User: Which surface of the target, a DUF7716 domain-containing protein from Gammaproteobacteria, does this antibody Fv cover?

Target: MSFEIGKGISLKEHIQRCIRGDTHSEWMIFSGIDLTLDMLVFPVYLDVCDLYSDEYGEIEDQVLSQGDGYGNLLNEDQLLDIVNNLLSQRHNYTDKELEAALNYYSRYDTFIEL

Starting design: VH: QVQLVQSGAEVKKPGSSVKVSCKASGYYFRFFIINWVRQAPGQGLEWIGQIDPLDDETNYNAKFQGRVTITVDKSTTTAYMELSSLRSEDTAVYFCAGRHAALEDNALEYWGQGTTVTVSS VL: DIQMTQSPSSLSASVGDRVTITCKASQDISNYLAWYQQKPGKAPKFLIYYADRLQWGVPDRFSGSGSGTDFTLTISSLQPEDFATYFCQQALEVPLTFGQGTKLEIK

Model: With each chain numbered sequentially, it covers a largely charged helical stretch from Lys12 to Arg20, the loop bearing Asp22 and His24, and a helical patch around Asn84 and Leu87 leading to His91. All structures and binding effects here are computed, so they are plausible estimates rather than measurements.

User: What about heavy-chain D52S/L103F with light-chain Y50H? Asp52 hydrogen-bonds to target His91, Leu103 rests against Gln16, Ile19 and Arg20, and Tyr50 grazes Gln16.

Model: This variant is predicted to be severely damaging. No reliable binding arrangement emerges, so no single substitution can be blamed.

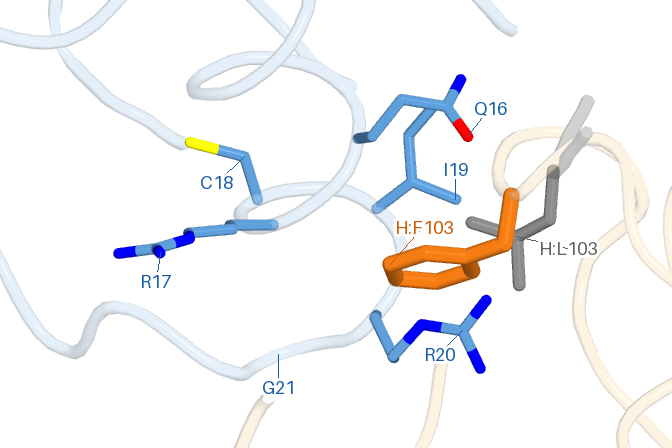
Heavy-chain L103F overlaid on the earlier pose near Gln16, Ile19 and Arg20, with the old side chain gray, the new orange and target residues blue. Here and below, any dashes link polar atoms that lie close in one sampled model; a bond that most other predictions lack is treated as absent in the text.

User: And heavy-chain L103W with light-chain L54K, whose leucine skims target Asp22?

Model: Severe damage is predicted, again without a dependable pose. Both variants put an aromatic at heavy-chain 103, suggesting limited room, though neither isolates it.

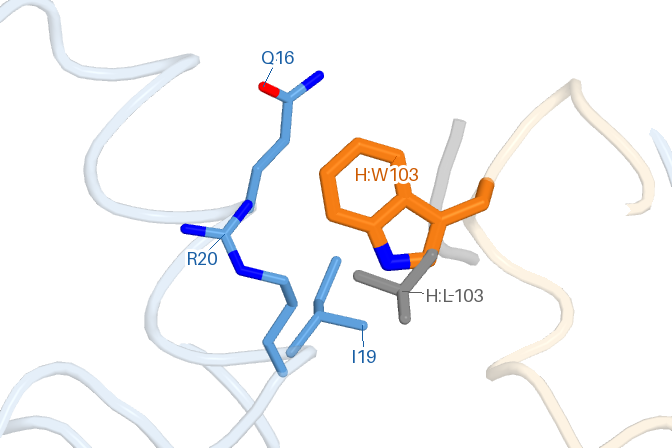
Heavy-chain L103W beside target Gln16, Ile19 and Arg20.

User: How about heavy-chain L54T with light-chain Q55D/W56T? Leu54 contacts target Leu87 and His91, Gln55 brushes Arg20 and Asp22, and Trp56 hydrogen-bonds to Asp22 and His24.

Model: These are predicted to be tolerated, with no gain. Thr54 keeps only His91, light-chain Asp55 has no stable contact, and Thr56 hardly reaches the loop. Heavy-chain Asp52 loses its His91 bond while heavy-chain Asp55 settles against that residue, perhaps compensating.

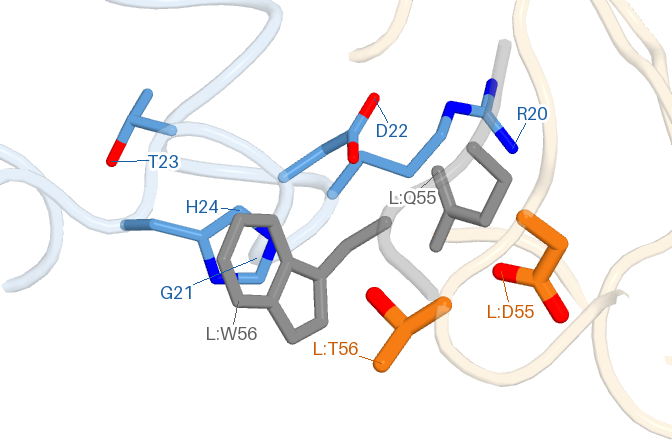
Light-chain Q55D/W56T near target Arg20, Asp22 and His24.

User: What of heavy-chain P53V/E109D? Pro53 has no lasting target contact, and Glu109 lies against Arg20.

Model: The pair is predicted to be advantageous and becomes the working design. Asp109 adds a salt bridge to Arg20, perhaps because its shorter side chain places the charge better. Val53 makes no stable contact but could help indirectly.

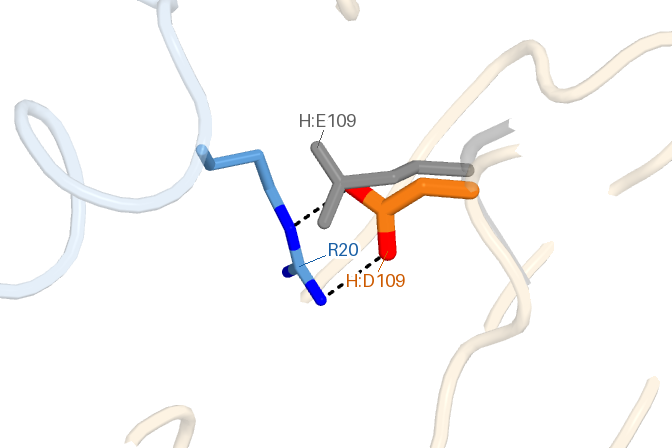
Heavy-chain E109D beside target Arg20.

User: And heavy-chain H100Q/D105T? His100 touches target Ile19 and hydrogen-bonds to Asn84, while Asp105 forms a salt bridge with Arg20.

Model: The prediction is severely damaging, with no trustworthy placement. Disturbing two polar anchors in CDR-H3 at once may explain it.

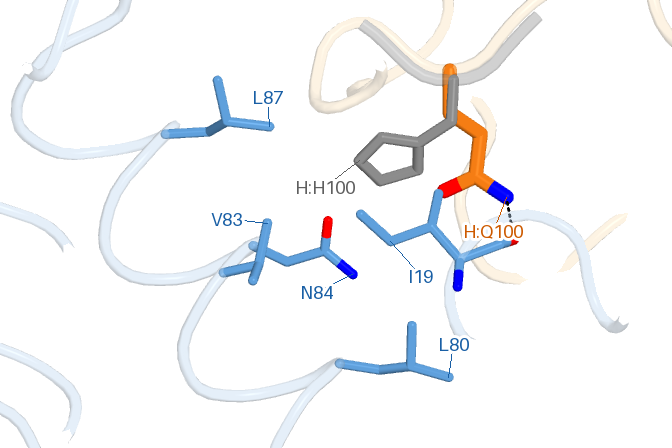
Heavy-chain H100Q near target Ile19, Asn84 and Leu87.

User: What about heavy-chain H100N with light-chain Q55D, where the glutamine skirts target Arg20 to Asp22?

Model: This too is predicted to be severely damaging. Asn100 keeps Ile19 but loses the Asn84 bond, and light-chain Asp55 sits near the like-charged Asp22. Since Q55D appeared in a tolerated variant, losing histidine is the likelier cause.

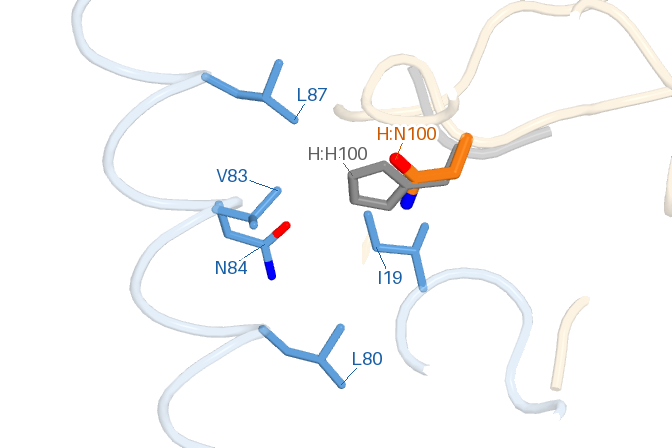
Heavy-chain H100N near target Ile19, Asn84 and Leu87.

User: How does heavy-chain F31Y/D55N with light-chain Q55L fare? Phe31 leans on target Asn84 and Leu87, Asp55 grazes His91, and Gln55 only brushes its surroundings.

Model: It is predicted to be advantageous, and all three join the working design. Tyr31 keeps both contacts, Asn55 hydrogen-bonds to His91, and Leu55 nestles against Asp22. The added contacts plausibly help, though the contributions cannot be separated.

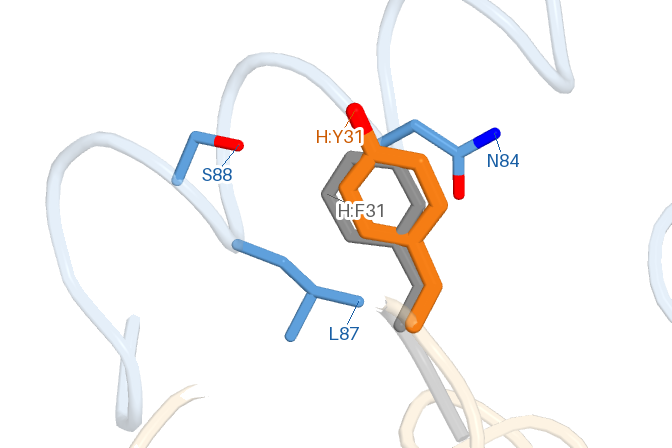
Heavy-chain F31Y beside target Asn84, Leu87 and Ser88.

User: And heavy-chain L103S with light-chain L55M? These leucines cover target Gln16, Ile19 and Arg20, and Asp22, respectively.

Model: Against the working design, they are predicted to be damaging. Met55 retains Asp22, but Ser103 scarcely reaches its three partners, so lost nonpolar packing is the likely cost.

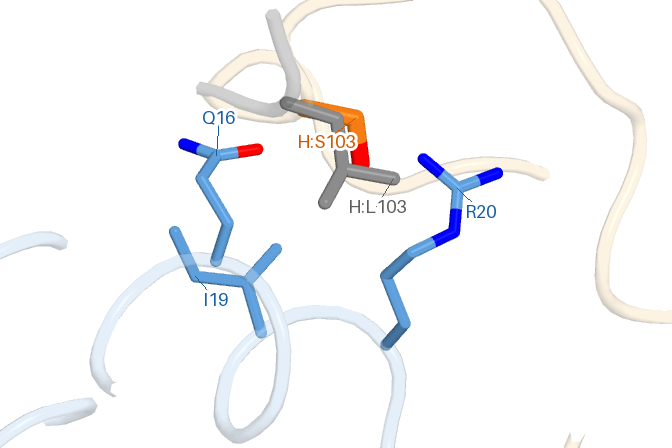
Heavy-chain L103S beside target Gln16, Ile19 and Arg20.

User: What about heavy-chain D109S with light-chain R53E? Asp109 pairs with target Arg20, and Arg53 pairs with Glu13 while sitting near Arg17.

Model: The variant is predicted to be tolerated, leaving the working design unchanged. Ser109 gives up its salt bridge. Glu53 pairs with Arg17 but now faces Glu13, so either charge apparently meets both attraction and repulsion there.

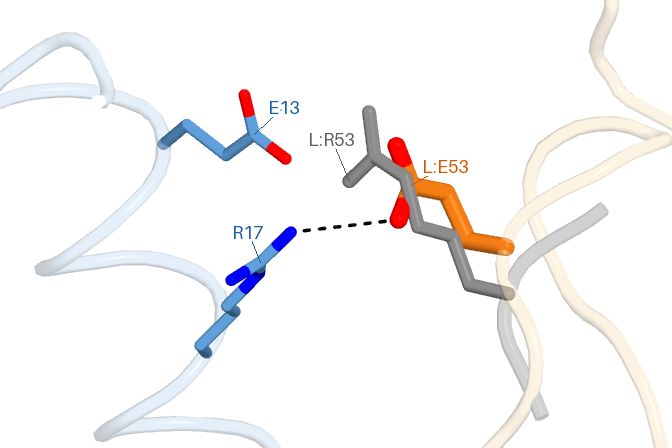
Light-chain R53E beside target Glu13 and Arg17.

User: And heavy-chain D52E with light-chain Y49N/L55F? Asp52 bonds to target His91, Tyr49 lies on Arg20 and hydrogen-bonds to Asp22, and Leu55 touches Asp22.

Model: Predictions mark this as damaging. Glu52 and Asn49 both lose their hydrogen bonds and most contact, which probably outweighs Phe55 reaching Arg20 as well as Asp22.

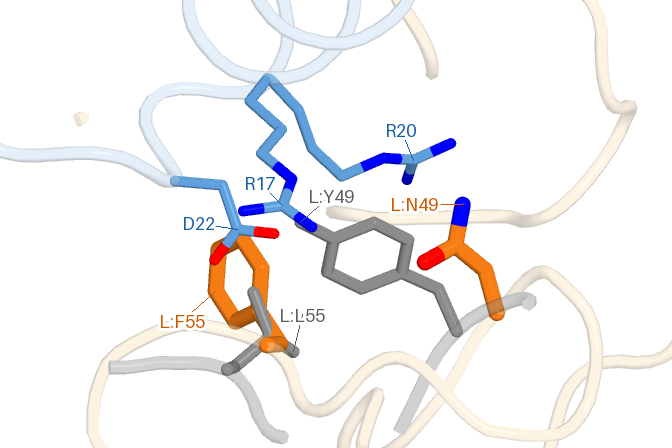
Light-chain Y49N/L55F near target Arg17, Arg20 and Asp22.

User: How about heavy-chain A102G/D105N/A107L? Ala102's backbone bonds to target Gln16, Asp105 pairs with Arg20, and Ala107 grazes Arg20.

Model: Together they are predicted to be severely damaging. Gly102 keeps the backbone bond and Leu107 adds little, while neutral Asn105 loses the salt bridge. That loss is the leading suspect, though glycine may also loosen the loop.

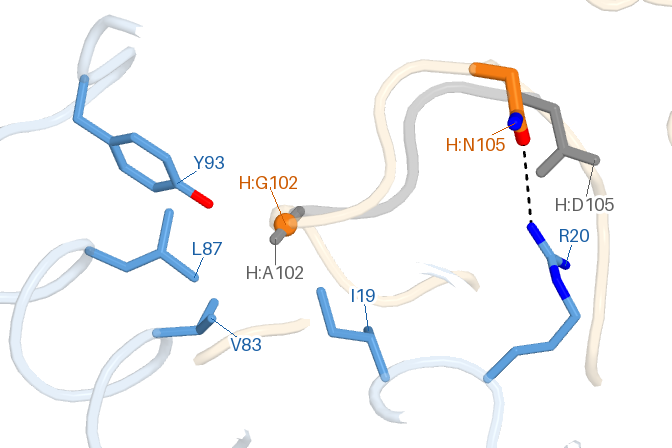
Heavy-chain A102G/D105N near target Ile19, Arg20 and Leu87.

User: What of heavy-chain D52Y/D109Y, replacing aspartates that hold target His91 and Arg20?

Model: A severely damaging effect is predicted. Tyr52 has no stable contact, Tyr109 trades the salt bridge for a hydrogen bond, and light-chain Phe46 loses its hold on Arg20. Serine at 109 appeared in a tolerated variant, so the added bulk may matter more than that lost charge.

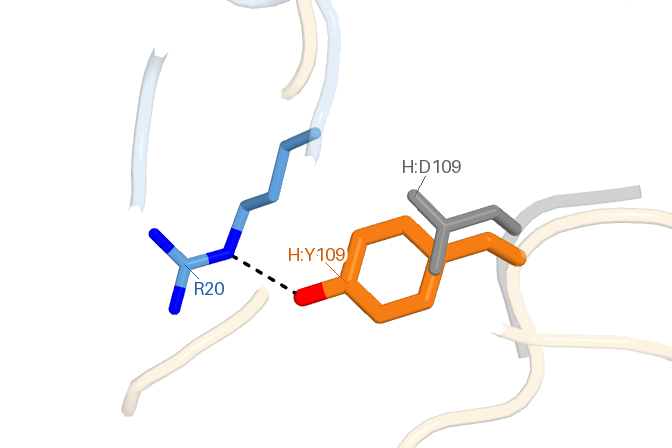
Heavy-chain D109Y beside target Arg20.

User: And heavy-chain Y31N with light-chain W56Y? Tyr31 covers target Asn84 and Leu87, while Trp56 touches His24 and makes a backbone bond with Asp22.

Model: This variant is predicted to be damaging. Tyr56 preserves both contacts and Asn31 gains hydrogen bonds to Asn84, but heavy-chain Leu54 loses Leu87 and Asn55 loses His91. The ring at 31 may help seat the neighboring loop.

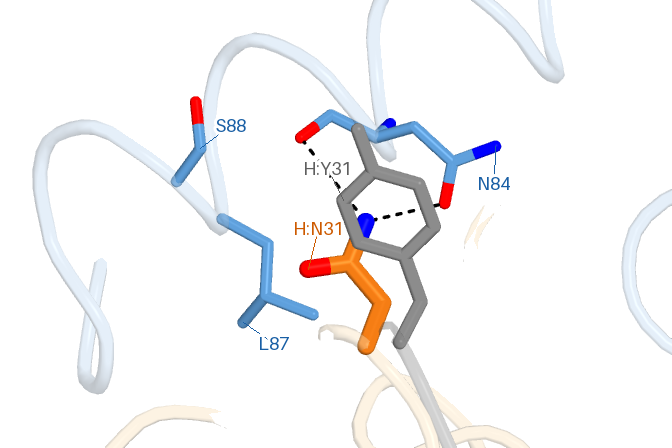
Heavy-chain Y31N beside target Asn84, Leu87 and Ser88.

User: What about heavy-chain Y31N/D105W with light-chain Y49F? The old residues engage target Asn84 and Leu87, Arg20, and Arg20 and Asp22, respectively.

Model: The set is predicted to be severely damaging. Trp105 cannot form the salt bridge, Phe49 contacts Arg17 and Arg20 but lacks the hydroxyl for Asp22, and the same Leu54 contact and Asn55 bond disappear. These losses probably compound.

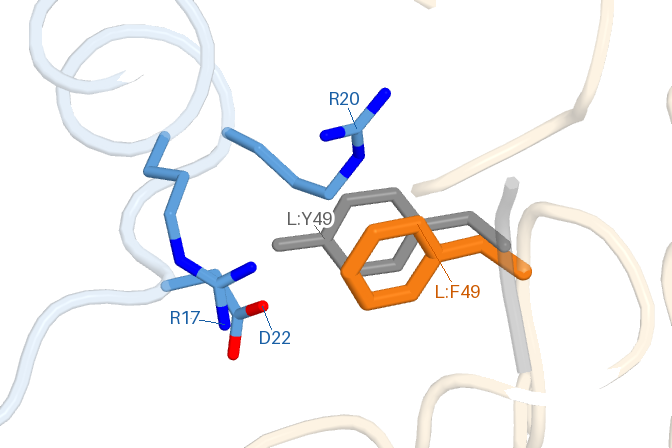
Light-chain Y49F near target Arg17, Arg20 and Asp22.

User: Which design comes out best?

Model: The one carrying heavy-chain F31Y/P53V/D55N/E109D and light-chain Q55L. It is predicted to be much better than the start, with moderate confidence in its interface.

Final design: VH: QVQLVQSGAEVKKPGSSVKVSCKASGYYFRYFIINWVRQAPGQGLEWIGQIDVLNDETNYNAKFQGRVTITVDKSTTTAYMELSSLRSEDTAVYFCAGRHAALEDNALDYWGQGTTVTVSS VL: DIQMTQSPSSLSASVGDRVTITCKASQDISNYLAWYQQKPGKAPKFLIYYADRLLWGVPDRFSGSGSGTDFTLTISSLQPEDFATYFCQQALEVPLTFGQGTKLEIK

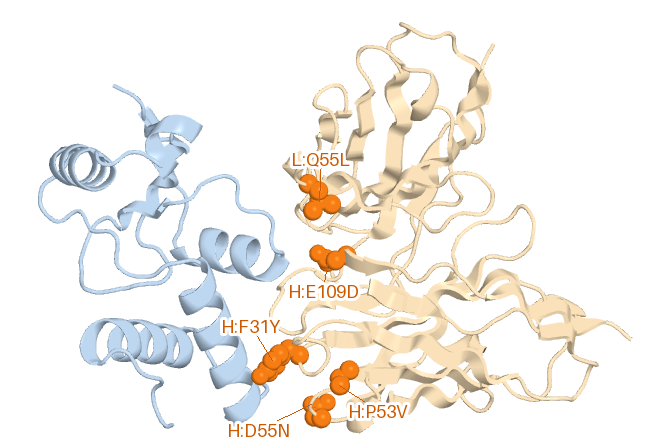
The final complex, with the target pale blue, the binder pale orange and substituted side chains as orange spheres.

User: What does this target want from a binder?

Model: The predictions favor surrounding target Arg20 with acidic and nonpolar side chains: heavy-chain Asp105 and Leu103, light-chain Tyr49 and, less critically, heavy-chain Asp109. On the heavy chain, they also favor histidine at 100 for Asn84, an aromatic at 31 over Leu87, and compact hydrogen-bonding residues at 52 and 55 for His91. Leucine at light-chain 55 suits Asp22, while light-chain 53 and 56 appear more permissive.

Most of this is inferred from combined substitutions, but the predictions argue against removing the charge at heavy-chain 105, replacing His100, swapping Leu103 for an aromatic or serine, or dropping light-chain Tyr49's bond to Asp22.